# A helical minibinder against a peptidase M15C domain

The binder covers a surface made of one face of a target helix, an adjacent strand and nearby loops, where hydrophobic side chains lie alongside charged ones. The target is a peptidase M15C domain-containing protein from Candidatus Levybacteria bacterium RBG_16_35_11, and the 63-residue binder meets it mainly through helices 1 and 2.

Target sequence: MRLGEKQELFAQLYAEHIIWLHTCGYEVRLGDVFAREGHREGSNHYIKLAGDINLFKNGEYITTTMGHRESGEKWESRHELCRWGGNWDKDDHPGEPGEDDGNHYSLLHNGRM

Starting binder: MSAIELAILLGKLLMAEAEAEEKGIYDEDLDRKMREFVEKYNDGDVDEAAKIAEEILKEKFGS

Computed backbone of the complex, before any changes:
Amino acid sequence: MRLGEKQELFAQLYAEHIIWLHTCGYEVRLGDVFAREGHREGSNHYIKLAGDINLFKNGEYITTTMGHRESGEKWESRHELCRWGGNWDKDDHPGEPGEDDGNHYSLLHNGRM
Amino acid sequence: MSAIELAILLGKLLMAEAEAEEKGIYDEDLDRKMREFVEKYNDGDVDEAAKIAEEILKEKFGS
């Protein structure tokens, strides 16, 4: 899949995911989804393949990767390229070292997540 | 219900931005309006966020 096709796919899936989150009773604040700086060099944020999602439920900000688990697992199910920052290797053990970016939602591109 | 409608507009904006970037027509005015949209979205100002989104889509993409 070409980069432009992935960018269009991400746009579709990110919006659909936010809609789904609202139907689950979450409040959603957008994190970095139009970012051009502020992340690691070569970040998928800069090429429109990643966006952060900040979740609230019952008025409480969700601060933990495990609190994002329902959202993260749903994101992973949407497409084979989907990656969630709480489970980079998709091994179903969220919150391990290196898997503690629970608000990060992205598509895999050239080995980057 | 209004938040869902706003998320639909978000999807249209993301698609439009992906298309604009592929065509090389991204500009500073578009970037500023996208940031304003996010700010109003996150403030819960659904009416203003929707207005900004519709202005972007109409001005840049004729929708």

All structures and binding effects here are computed, not measured. Each variant is built on the incumbent, the best design so far, and compared with it. Target residues are always marked as such; all others belong to the binder.

## V38I+Y41S

On helix 2, V38 rests against target L30 and F34, and Y41 against target L30. Per the model, the pair of mutations probably lowers affinity, so the starting design stays.

I38 keeps both contacts, but S41 hardly reaches target L30. Losing the aromatic ring over that leucine is the likelier cost, though neither mutation is tried alone.

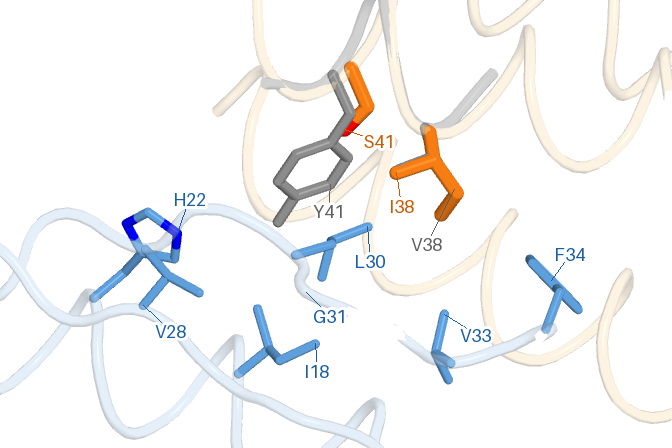
V38I+Y41S near target L30 and F34, with old side chains in gray, new ones in orange and target residues in blue. In every panel, a dashed line is a polar contact in that particular model; the text goes by what most predictions agree on, which may be fewer bonds.

## G11M+M34S

G11 on helix 1 grazes target A11 and A15, while M34 on helix 2 touches target F34. If tested, this variant should come out about level with the incumbent, and it is not kept.

M11 reaches target A11, Q12 and A15, and S34 still meets target F34, but E17 loses its salt bridge to target K48. Gains and losses may cancel, or each may matter little.

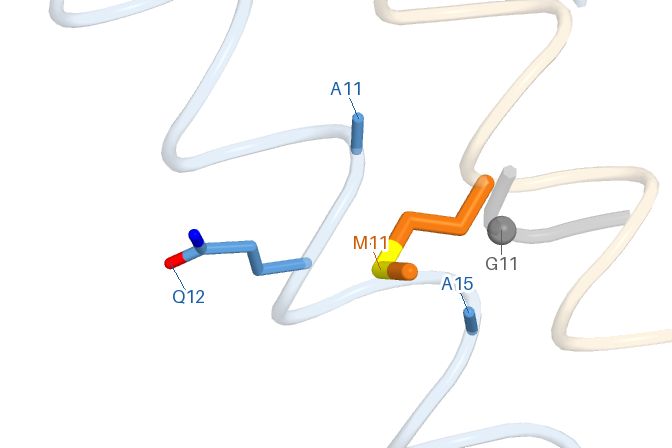
G11M beside target A11, Q12 and A15.

## I8M+E22I+Y41R

On helix 1, I8 brushes target I19 and E22 sits near the like-charged target E8. Y41 covers target L30. These mutations are predicted to make the design bind far worse, and they are dropped.

The model cannot place the variant reliably, so there are no contacts to read. One suspect is the charged arginine replacing a ring beside a leucine.

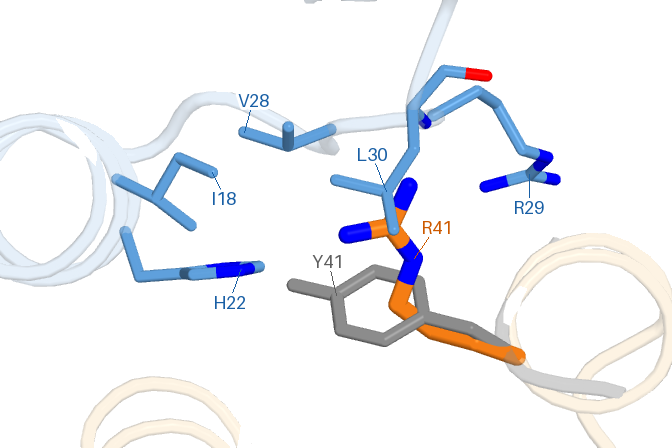
Y41R laid onto the incumbent's pose, near target I18, H22 and L30.

## A7K+L14F+A18K

Along helix 1, A7 touches target I19, A18 touches target Q7, and L14 nestles among target A11, Y14, V33 and F34. Predicted binding goes down sharply, and the incumbent stands.

No dependable complex emerges. All three side chains grow at positions already in contact, so crowding is plausible.

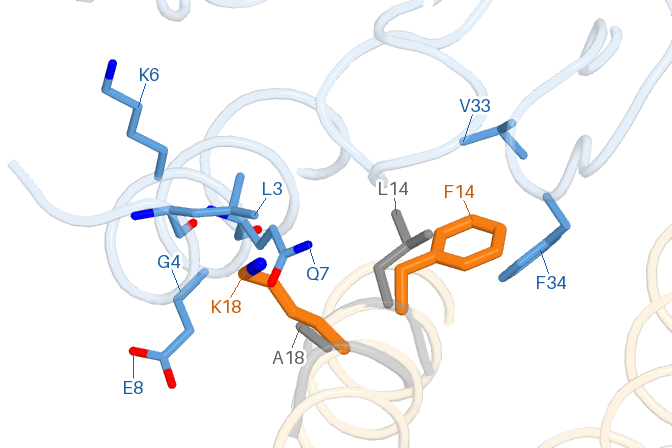
L14F+A18K laid onto the incumbent's pose, near target Q7, V33 and F34.

## M15L+E22M+F37W

M15 on helix 1 lies against target E8 and A11, E22 is near target E8, and F37 on helix 2 skims target L30. The model suggests this combination lowers affinity, so it is set aside.

L15 keeps the same partners, M22 meets target G4, and W37 settles on target L30. I4 and Y41 also gain contacts with target H22. The loss of the salt bridge from E17 to target K48 may contribute, but the contacts do not clearly explain the decline.

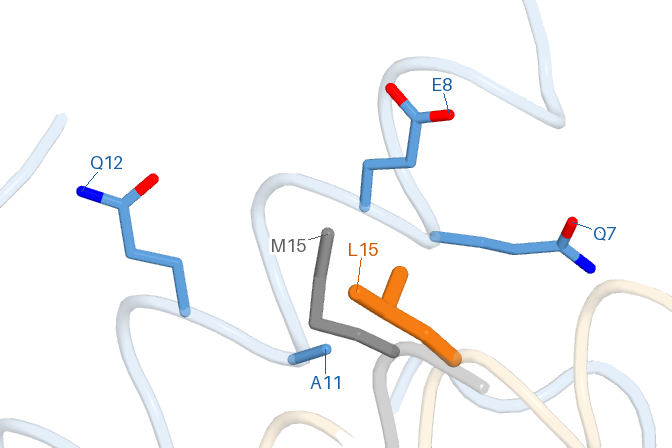
M15L beside target Q7, E8, A11 and Q12.

## L14W+M34I

L14 fills the space between target A11, Y14, V33 and F34, and M34 also leans on target F34. In a test, the variant should finish behind the incumbent, which is retained.

W14 extends to target I18 and L30 but leaves target A11, and I34 has no lasting contact. Although I4, I8 and M15 gain contacts, A7 loses target I19 and L10 loses target Y14 and L30. The bulky indole seems to displace its neighbors and reseat helix 1.

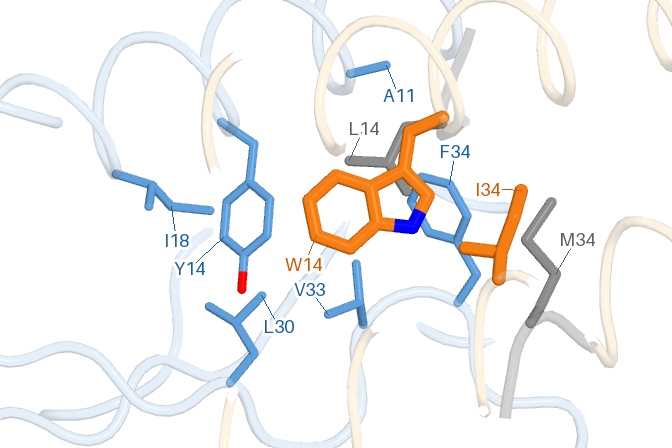
L14W+M34I among target Y14, I18, L30, V33 and F34.

## L14D+E17L+N42D

L14 occupies its hydrophobic site, and E17, a turn along, touches target F34 and forms salt bridges with target R36 and K48. N42 on helix 2 contacts target R29 and L30, hydrogen bonding to the latter's backbone. The computed verdict is much poorer binding, and nothing carries forward.

The binding mode becomes uncertain. Burying a carboxylate at position 14 is probably costly, though the other mutations also alter polar contacts.

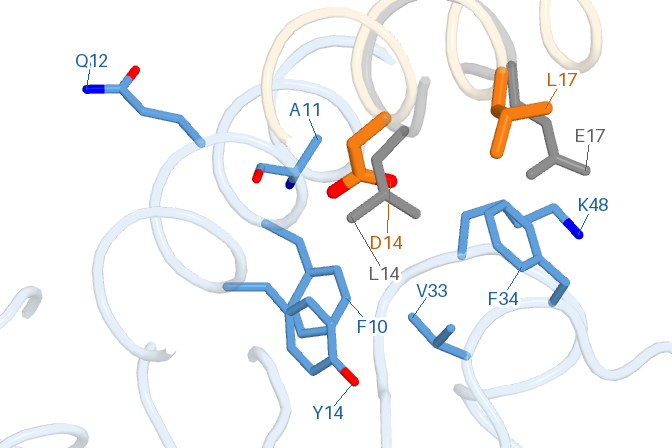
L14D+E17L laid onto the incumbent's pose, near target Y14, V33, F34 and K48.

## A7F+E21Y+F37S

A7 faces target I19, E21 on helix 1 pairs with target R36, and F37 lightly touches target L30. Modelled binding falls steeply, leaving the incumbent in place.

Without a trustworthy structure the cause is open. As in the variant containing A7K, a large side chain may not fit where helix 1 runs close to the target helix.

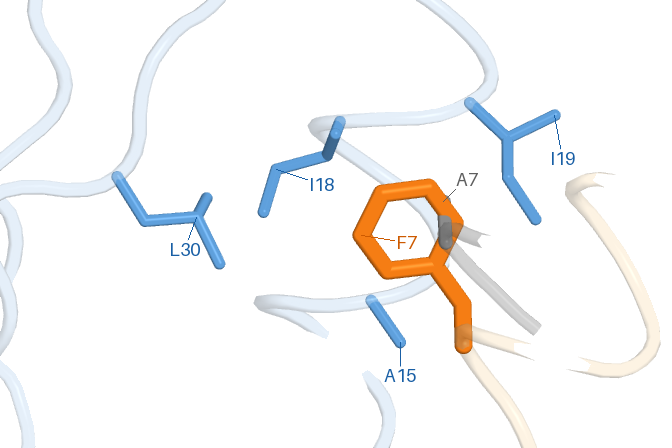
A7F beside target A15, I18, I19 and L30.

## A3I+L10F+L14N

On helix 1, A3 touches target H22, L10 spans target Y14, L30 and F34, and L14 sits next to it on target A11, Y14, V33 and F34. According to the model, these mutations probably cut affinity severely, and the variant is discarded.

It finds no reliable placement. A polar amide in the hydrophobic center, a larger ring beside it, or both could be responsible.

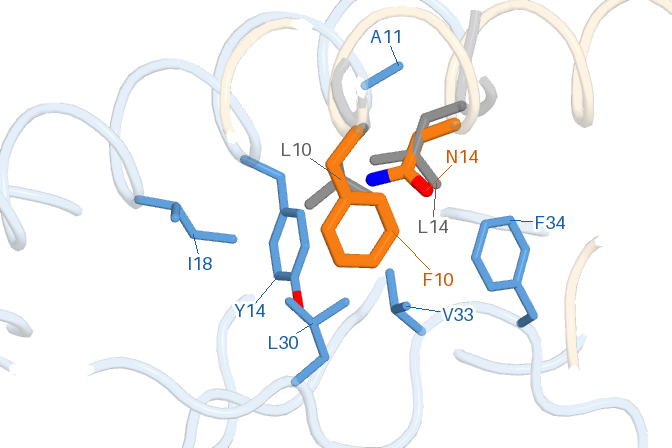
L10F+L14N laid onto the incumbent's pose, near target Y14, L30, V33 and F34.

## A3I+Y41W

A3 meets target H22, and Y41 meets target L30. Put to the test, this pair should come out ahead, and it becomes the incumbent.

I3 stays on target H22. W41 covers target I18 as well as L30 and hydrogen bonds to the backbone of target V28. Elsewhere, E22 is no longer close to target E8, and N42 gives up its packing against target L30. The indole plausibly drives the gain, offering both a broad nonpolar face and an NH donor, but its share is not isolated.

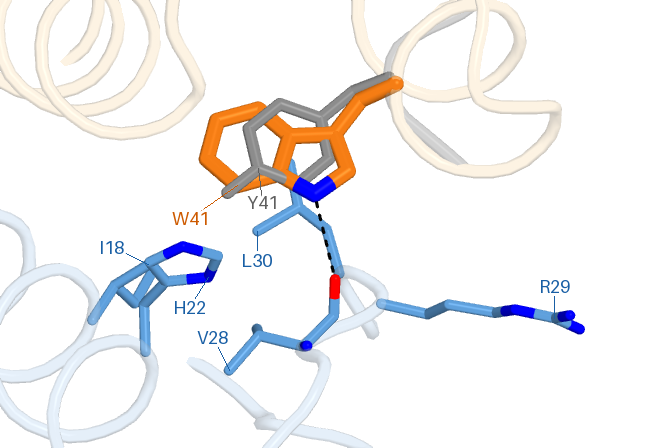
Y41W beside target I18, H22, V28 and L30.

## L14Q+A18P+V38R

L14 lies in the hydrophobic center, A18 by target Q7, and V38 against target L30 and F34. The mutations are expected to make the design bind far worse, so none is adopted.

No credible complex is available to inspect. Each has a possible cost: glutamine and arginine bring polar groups onto a nonpolar surface, and proline removes a backbone hydrogen bond within helix 1.

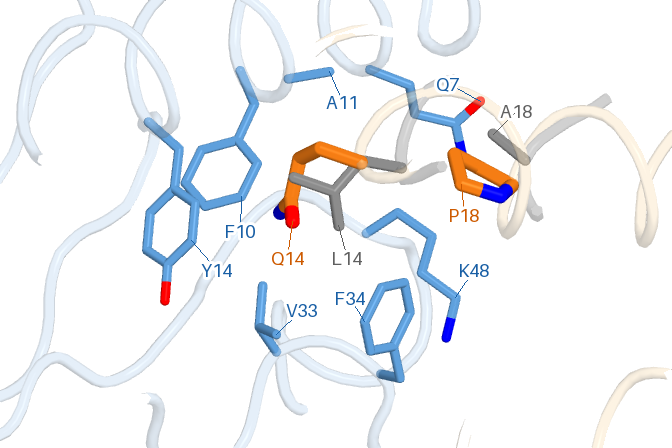
L14Q+A18P laid onto the incumbent's pose, near target Q7, A11, Y14 and F34.

## I4E+M15I+E21D

On helix 1, I4 touches target I19, M15 touches target E8 and A11, and E21 now pairs with target K48. Predicted binding goes up, and all three mutations join the incumbent.

E4 still rests on target I19, I15 keeps target A11, and D21 forms a salt bridge with target R36. F37 also gains contact with target F34. Shorter side chains at 15 and 21 may let the binder settle more snugly, but no single mutation can be credited.

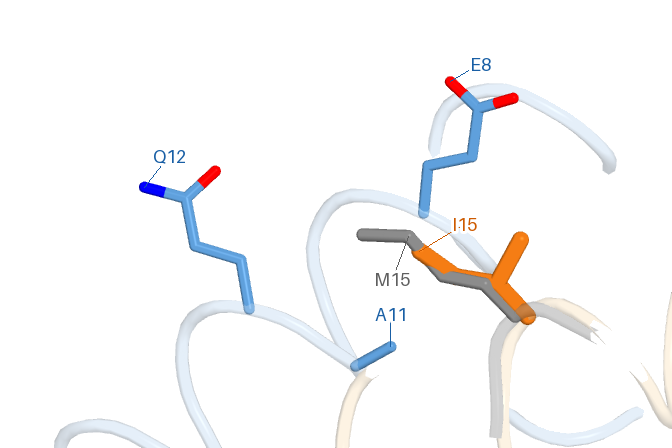
M15I beside target E8, A11 and Q12.

## G11A+E17A+K23R

G11 only skims target A11 and A15. E17 touches target F34 and pairs with target R36 and K48, while K23, late in helix 1, has no stable target contact. Per the model, this set probably boosts affinity, and it is carried forward.

Binder A11 now sits against target A11, A17 keeps target F34, and R23 stays off the interface. Both salt bridges from position 17 vanish, but D21 now engages target K48 as well as R36. A7 gains target A15 and I15 gains target E8, while L14 loses target Y14. Alanine favors helices far more than glycine does, and D21 may make E17 dispensable; either could contribute.

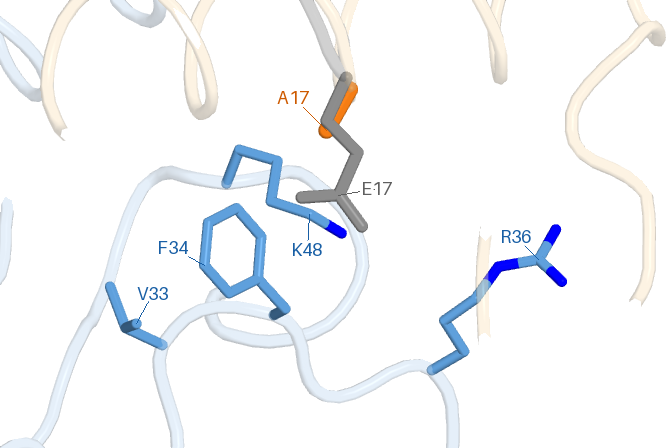
E17A beside target V33, F34, R36 and K48.

## E4V+W41F+N42M

E4 touches target I19. W41 covers target I18 and L30 and bonds to the backbone of target V28, while N42 lies along target R29 and bonds to the backbone of target L30. If tested, this variant should trail the incumbent by a wide margin, and it is dropped.

V4 keeps its partner, but F41 retains only target L30. M42 still touches target R29 and makes a backbone hydrogen bond to it. Neither new helix 2 side chain can replace the original hydrogen bonds to the strand, which likely accounts for much of the loss.

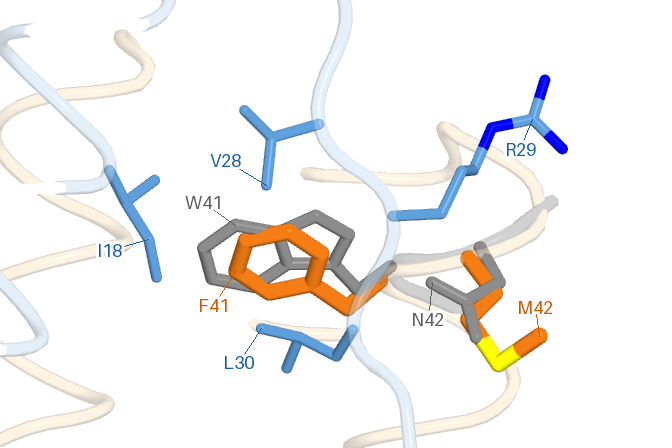
W41F+N42M beside target I18, V28, R29 and L30.

## R35D+E55Q

Neither R35 on helix 2 nor E55 on helix 3 contacts the target consistently. The mutated design is predicted to bind about the same, so the incumbent stays.

D35 and Q55 also remain off the interface, which presumably explains why their changed charges matter little.

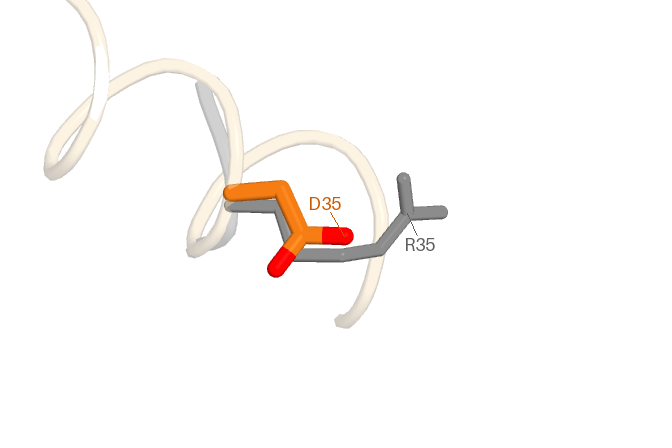
R35D, with no target residue near enough to be drawn.

## I3V+L10V+L13Q

On helix 1, I3 touches target H22, L10 spans target Y14, L30 and F34, and L13 leans on target F34. Computed binding goes down, and the mutations are not kept.

V3 and Q13 hold their partners, but V10 reaches only target Y14. A7 and L14 pick up contacts, while I15 loses target E8 and A17 loses target F34. Valine is probably too short to span the hydrophobic patch, and glutamine may be a poorer cover for an aromatic ring.

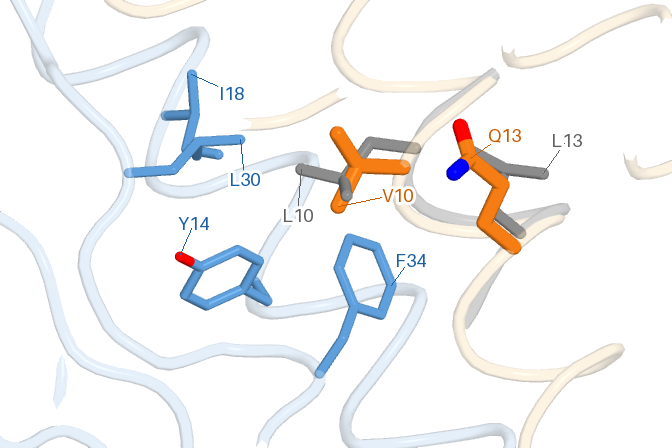
L10V+L13Q beside target Y14, I18, L30 and F34.

## L13V+I15V+N42S

L13 contacts target F34, I15 contacts target E8 and A11, and N42 touches target R29 while bonding to the backbone of target L30. The model indicates a large drop in affinity, and the incumbent remains.

V13 leaves the interface and V15 keeps only target E8. S42 preserves the bond to target L30 and adds a backbone hydrogen bond to target R29, but no longer packs against it. L10 loses target F34, A18 loses target K48, and E19 approaches the like-charged target E8. Since hydrogen bonding survives, thinner packing from three shortened side chains is the likelier cause.

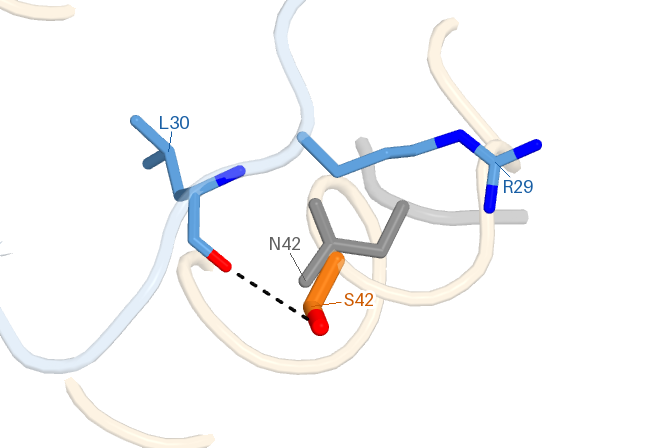
N42S beside target R29 and L30.

## The final design

The best design is A3I+I4E+G11A+M15I+E17A+E21D+K23R+Y41W. It is predicted to bind far better than the start, with a confidently modelled interface.

Final sequence: MSIEELAILLAKLLIAAAEADERGIYDEDLDRKMREFVEKWNDGDVDEAAKIAEEILKEKFGS

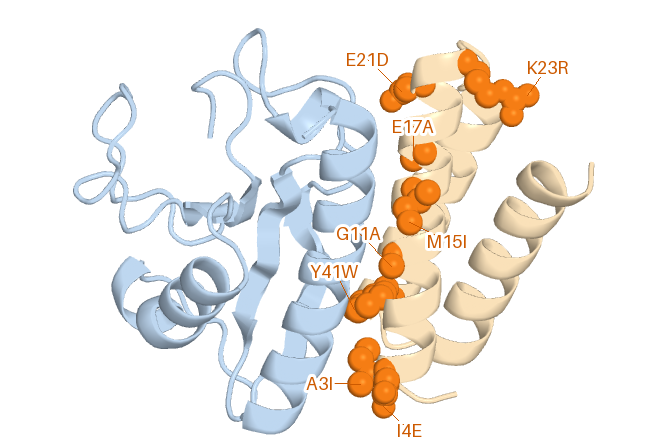
The whole final complex, with the target in pale blue, the binder in pale orange and side chains that differ from the start as orange spheres.

## What this target wants from a binder

The predictions favor a hydrophobic center around target L30 and F34, built from leucines at 10, 13 and 14 and supported by M34, F37 and V38. Every variant replacing L14, whether with an aromatic, polar or charged residue, is predicted to bind worse. Because all variants combine mutations, these positional preferences are inferences.

At the target strand, the model prefers side chains that both pack and hydrogen bond to the backbone: tryptophan at 41 for target V28, and asparagine at 42 for target L30. Along the target helix it favors alanines at 7, 11 and 18, with isoleucines at 3 and 15. One carboxylate, D21, appears sufficient for target R36 and K48, leaving room for alanine at 17.

The predictions argue against bulky residues at 7, polar groups in the hydrophobic center, proline within helix 1, and shortening the side chains that cover target L30 and F34. Extra contacts alone are a poor guide: the favored designs add them while keeping the central leucines and the hydrogen bonds to the strand.